Minibinder design against GreA

The target was transcription elongation factor GreA from the Microgenomates group.

Target sequence: MKKIIDLKFTKEGFENLRQELQNLTAKRPQVLTRMVAAREQGDLSENAGYHAAKEELARLDYRIRELKMFIKHSEIIKWSQSKTVKPGATVAVETEGQIRKFTIVGNLEADPLKNKISLISPLGAALLGKKVGQMAAVKIPDGQINYKIKTIK

Starting binder sequence: MKLSKKERREAYKLIIFKYPPDPSQSERFEELLKEIEEAGVIEGENTPEEIMEIADRIYERRRR

All structures and effects on binding were computed estimates, and none was tested experimentally.

Round 1. With Arg8Phe and Leu14Met in the binder's first helix, predicted binding worsened sharply against the starting design, the initial reference. Arg8 had formed a salt bridge with target Asp142, which phenylalanine could not replace, while Leu14 had only grazed target Pro112. The variant had no reliable bound position and was dropped.

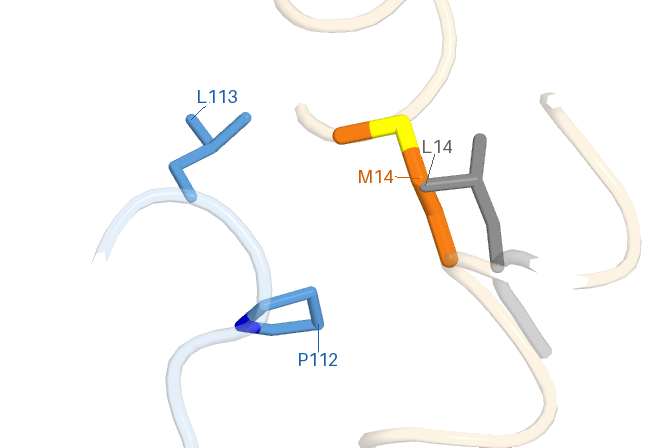
Leu14Met near target Pro112 and Leu113, with the old side chain gray, the new one orange and target residues blue. Dashes in these pictures mark polar contacts in a single prediction; the text goes by what most predictions agree on, which may be fewer bonds.

Round 2. In silico, Tyr12His with Leu14Met greatly lowered affinity. Tyr12 had rested against target Ile140 and Pro141, a nonpolar patch that a smaller, polar histidine might cover poorly. No dependable complex emerged, and Leu14Met, shared with round 1, could have contributed to both losses.

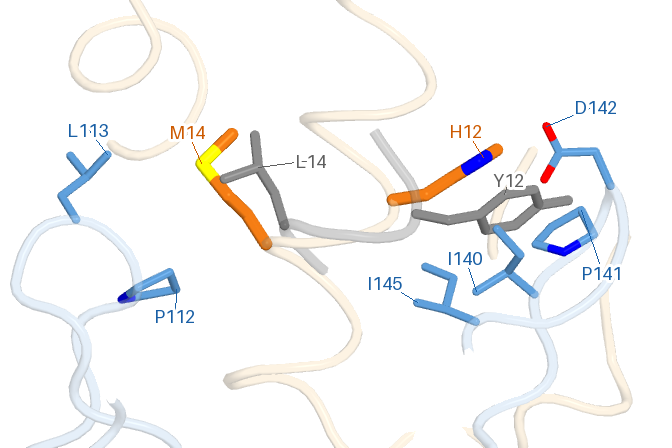
Tyr12His and Leu14Met with target Pro112, Ile140 and Pro141.

Round 3. The model suggested that Ile16Gln with Lys18Ser severely hindered recognition of the target. Ile16 had nestled against target Leu123, Val138 and Tyr147, its backbone hydrogen-bonded to Ser121 and Leu123; binder Lys18 had touched target Ala110. Burying a polar amide among those hydrophobic residues was plausibly costly, though the variant's placement was too uncertain to tell.

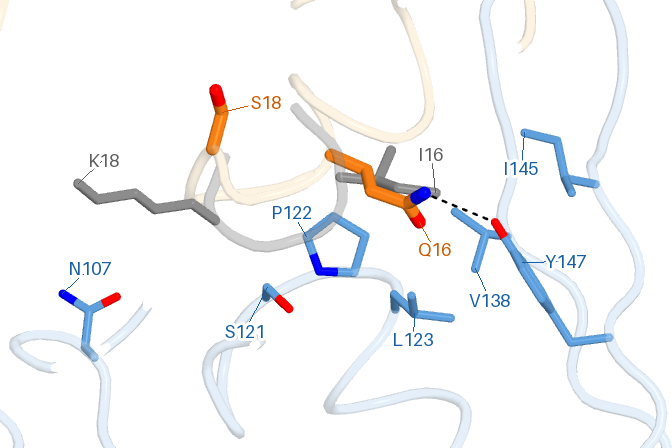
Ile16Gln and Lys18Ser with target Asn107, Leu123, Val138 and Tyr147.

Round 4. Ile16Trp with Glu49Met pushed predicted binding steeply downward. Tryptophan kept position 16 hydrophobic but may have been too bulky for the site. The other change replaced a third-helix residue that had leaned on target Leu113, and no trustworthy pose was available to separate their effects.

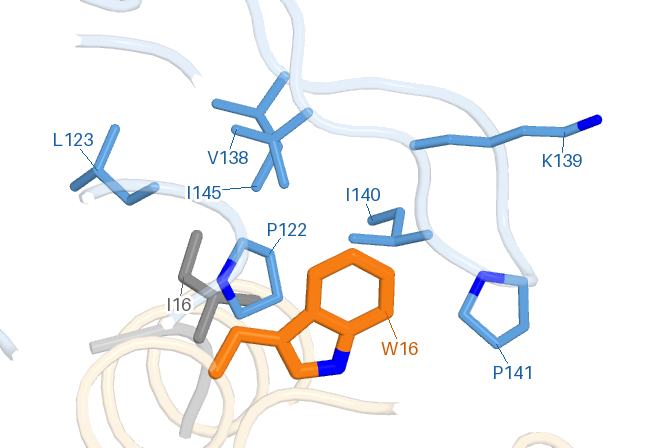
Ile16Trp with target Pro122, Leu123, Val138 and Ile145.

Round 5. Upon Arg9Lys and Ile16Val, the modeled complex formed far less readily. Arg9 had made a salt bridge with target Glu96 and a hydrogen bond to the target's Gln144 backbone. Lysine kept the charge without the branched guanidinium group, and valine offered one carbon less for packing. Either might explain the lack of a well-defined pose.

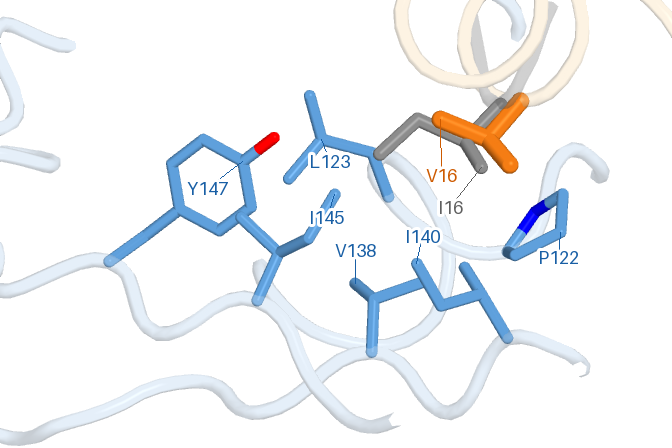
Ile16Val with target Leu123, Val138, Ile145 and Tyr147.

Round 6. Relative to the reference, still the starting design, Ser26Val with Ile54Lys made a better predicted binder. Neither original residue had steadily touched the target; Val26, in the second helix, now brushed target Pro122, while Lys54 stayed clear. Binder Pro23, Phe29 and Glu30 gained contacts with target Ile120, Ile140 and Pro141, respectively, as binder Pro21 left Pro122. The benefit may therefore have come from a reseating of the second helix. This design became the reference.

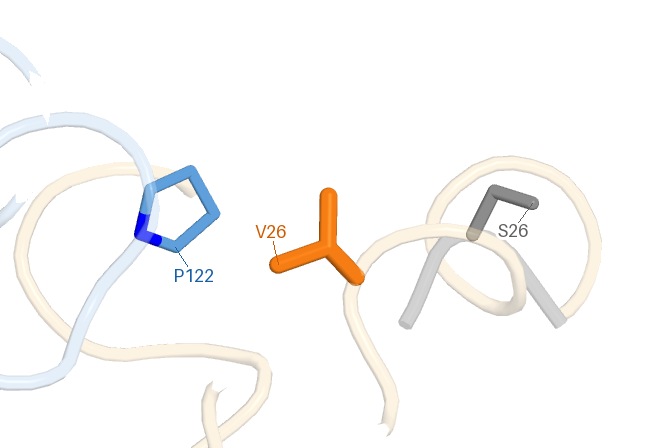
Ser26Val beside target Pro122.

Round 7. With Arg9Gln and Pro20Lys, computed binding worsened greatly. Neutral glutamine could not keep Arg9's salt bridge to target Glu96, and flexible lysine replaced a rigid loop proline that had lain against target Pro122. Both were plausible costs, but the variant could not be placed reliably.

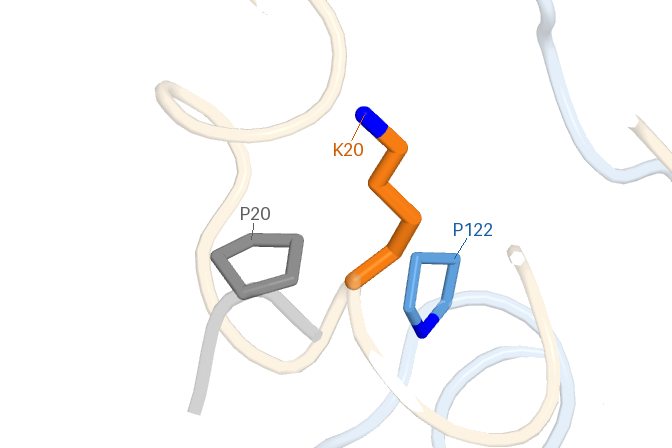
Pro20Lys beside target Pro122.

Round 8. In silico, Pro20Trp with Phe29Val lowered affinity substantially. Pro20 had met target Pro122, and Phe29 had covered target Ile140. The changes may have crowded the first contact and left a gap at the second, although no credible complex remained to inspect.

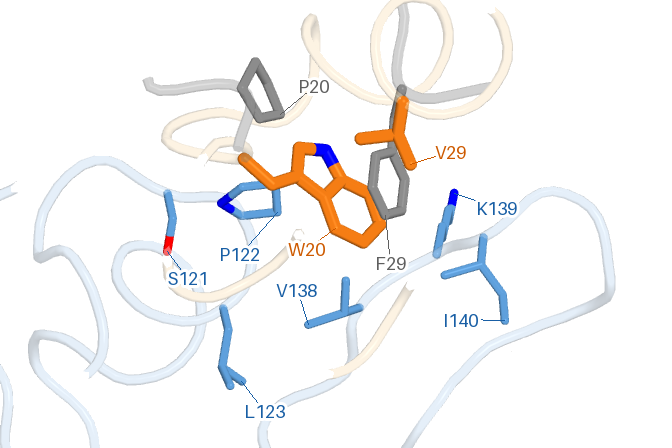
Pro20Trp and Phe29Val with target Pro122, Val138 and Ile140.

Round 9. The model suggested that Arg8Gly with Glu30Lys strongly hindered recognition. Glycine removed the side chain that paired with target Asp142 and may have loosened the first helix, while lysine reversed the charge of a residue touching target Pro141. The variant's bound position was unresolved.

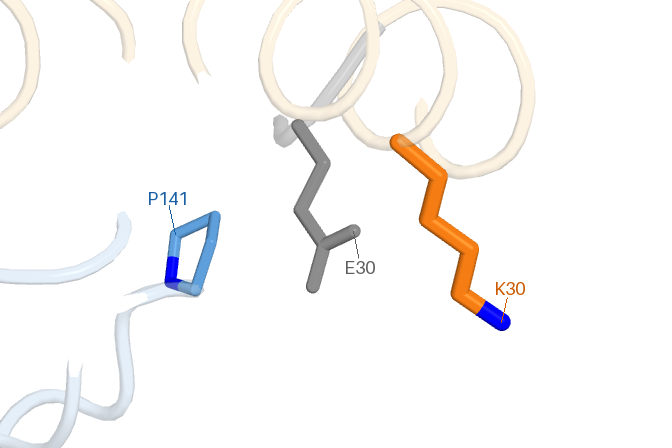
Glu30Lys beside target Pro141.

Round 10. Arg8Lys with Lys18Glu drove expected binding far downward. Lysine preserved the charge facing target Asp142 but shortened its reach, and glutamate put a negative charge by target Ala110. Without a convincing pose, the cause stayed open.

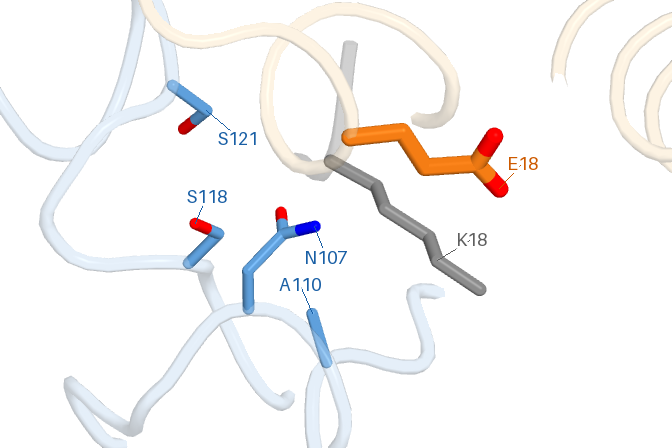
Lys18Glu with target Asn107, Ala110, Ser118 and Ser121.

Round 11. Upon Pro21Lys and Gln25Tyr, the complex was predicted to form far more readily. Both original residues had only skimmed the target. Lys21 now lay against target Pro122 and made a backbone-to-backbone hydrogen bond with Ile120, perhaps helped by the amide hydrogen that proline lacks. Tyr25 spanned target Pro122 and Lys139 and hydrogen-bonded to the latter's backbone, a good use of an aromatic ring with a polar tip. Nearby, binder Pro20 shifted from target Pro122 to Ile120, and binder Val26 reached target Lys139. Both changes entered the reference.

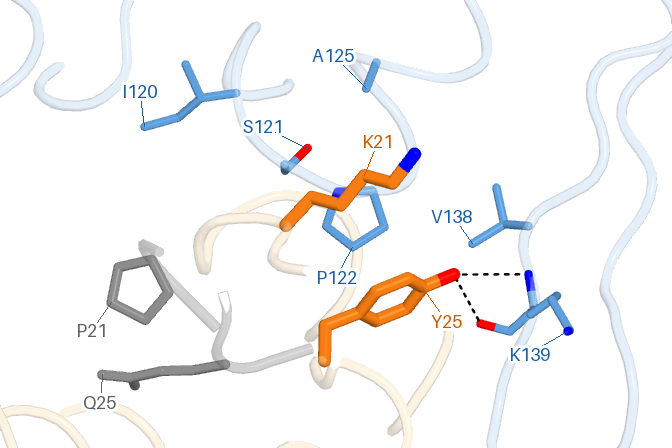
Pro21Lys and Gln25Tyr with target Ile120, Pro122 and Lys139.

Round 12. Relative to the reference, Tyr25Trp with Val26Trp made a much poorer predicted binder. Trp25 kept none of tyrosine's steady contacts, while Trp26 stayed on target Pro141 and exchanged Lys139 for Ile140. More distant contacts with target Pro112, Leu113 and Asn115 also disappeared, suggesting that the two large rings displaced the binder.

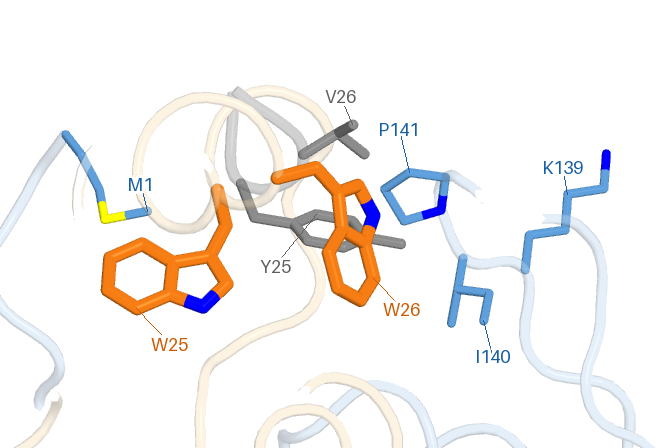
Tyr25Trp and Val26Trp with target Lys139, Ile140 and Pro141.

Round 13. With Arg9Leu and Phe29Gln, modeled binding worsened markedly. Leu9 found target Ile145 but gave up the salt bridge to Glu96 and the hydrogen bond to Gln144. Binder Gln29 touched target Pro141, whereas phenylalanine had been covering Pro122. The new packing apparently did not repay these losses.

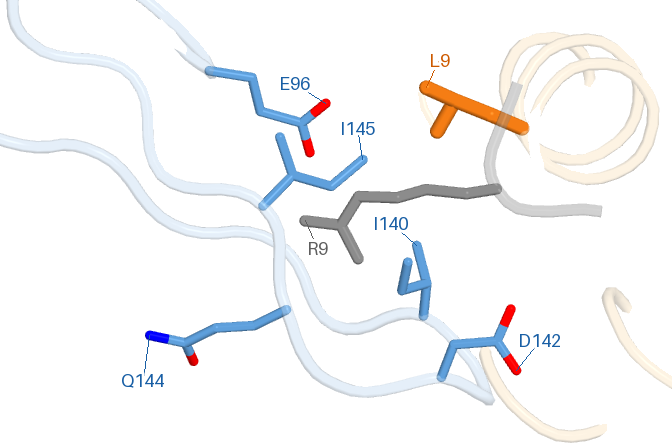
Arg9Leu with target Glu96, Gln144 and Ile145.

Round 14. In silico, Tyr12Phe with Glu30Asp left affinity essentially unaltered. Phe12 still sat on target Ile140 and Pro141, and Asp30 still reached target Pro141. The ring at position 12 thus seemed to matter more than its hydroxyl. Neither change was carried forward.

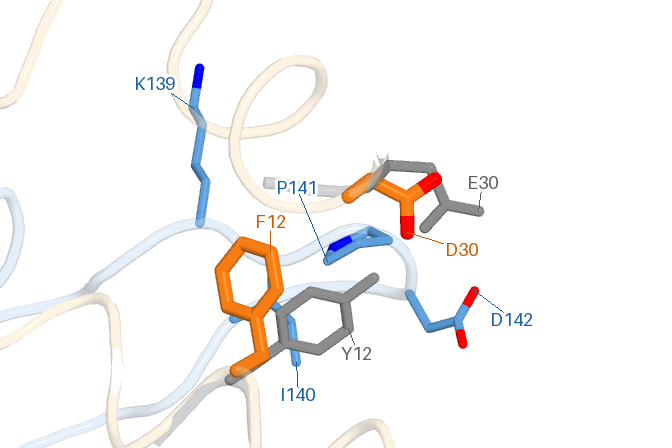
Tyr12Phe and Glu30Asp with target Ile140 and Pro141.

Round 15. The model suggested that Phe17Ala with Arg63Asn enhanced recognition. Ala17 lost phenylalanine's contacts with target Phe102, Asn115 and Leu123, but retained Pro112, Ile117 and the backbone hydrogen bonds to Ser118 and Ser121. Binder Asn63 removed a positive charge close to target Lys3 and only grazed the target's N-terminus. Reduced repulsion, an easier fit at position 17, or both could explain the gain. This design became the reference.

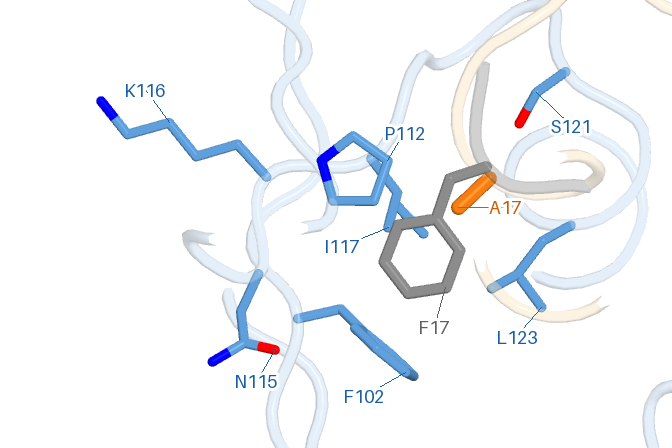
Phe17Ala with target Phe102, Pro112, Ile117 and Leu123.

Round 16. Leu14Ile with Lys18Tyr pushed predicted binding sharply downward. Ile14 lost leucine's faint contacts, while Tyr18 extended beyond lysine's partner, target Pro112, to Phe102 and Ile117. Binder Ala17 lost its packing against target Pro112 and Ile117, and binder Ile16 its backbone hydrogen bond to target Ser121. The ring may have pried its neighbors away, outweighing gains that included a salt bridge from binder Arg8 to target Asp142.

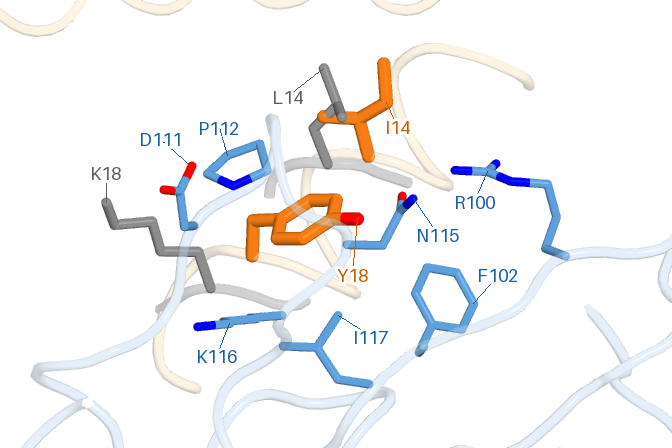
Leu14Ile and Lys18Tyr with target Phe102, Pro112 and Ile117.

Round 17. Upon Glu60Lys and Arg64His, the modeled complex formed about as readily. Glu60 had made only glancing contact with target Lys3, and neither new residue steadily engaged the target, consistent with a peripheral role for these positions. The reference was retained.

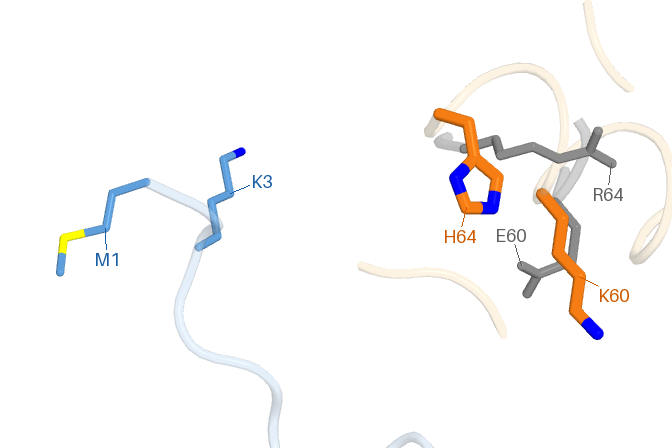
Glu60Lys and Arg64His with target Met1 and Lys3.

Round 18. Relative to the reference, Pro20Ala with Lys21Val made a far poorer predicted binder. Pro20 had rested on target Ile4 and Ile120, beside binder Lys21's backbone hydrogen bond to Ile120. Losing the proline ring and adding a beta-branched residue may have reshaped the loop, though the variant gave no reliable pose to confirm it.

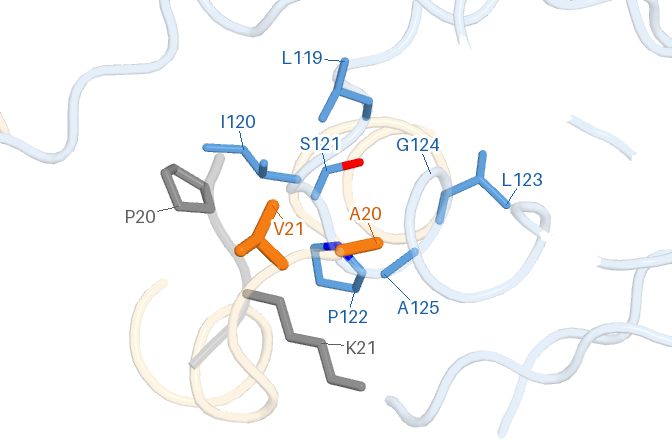
Pro20Ala and Lys21Val with target Ile120, Ser121 and Pro122.

The best design came from round 15 and was predicted to bind far better than the start, with a confidently modeled interface. It carried Phe17Ala, Pro21Lys, Gln25Tyr, Ser26Val, Ile54Lys and Arg63Asn.

Final sequence: MKLSKKERREAYKLIIAKYPKDPSYVERFEELLKEIEEAGVIEGENTPEEIMEKADRIYERRNR

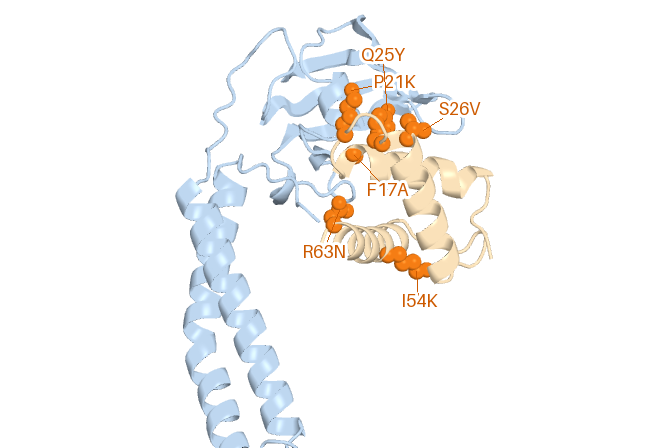
The final complex, with the target pale blue, the binder pale orange and side chains that differ from the start as orange spheres.

The predictions favored a binder whose backbone at positions 16, 17 and 21 hydrogen-bonded along target Ser118 to Leu123, with isoleucine at 16, alanine sufficing at 17, and proline then lysine at 20 and 21. Around target Pro122 and Lys139 to Pro141, they favored tyrosine or phenylalanine at binder position 12, tyrosine at 25, compact valine at 26 and phenylalanine at 29. The preferred design also paired Arg9 and Lys13 with target Glu96 and placed a neutral residue at 63, near target Lys3.

The predictions disfavored variants that replaced binder Arg9, Ile16, Lys18 or Pro20, shrank Phe29, or put tryptophans at 25 and 26. Variants altering Arg8 or Leu14 also fared poorly, although neither was a firm contact in the final complex. Because every change came paired with another, these single-position preferences remained inferences.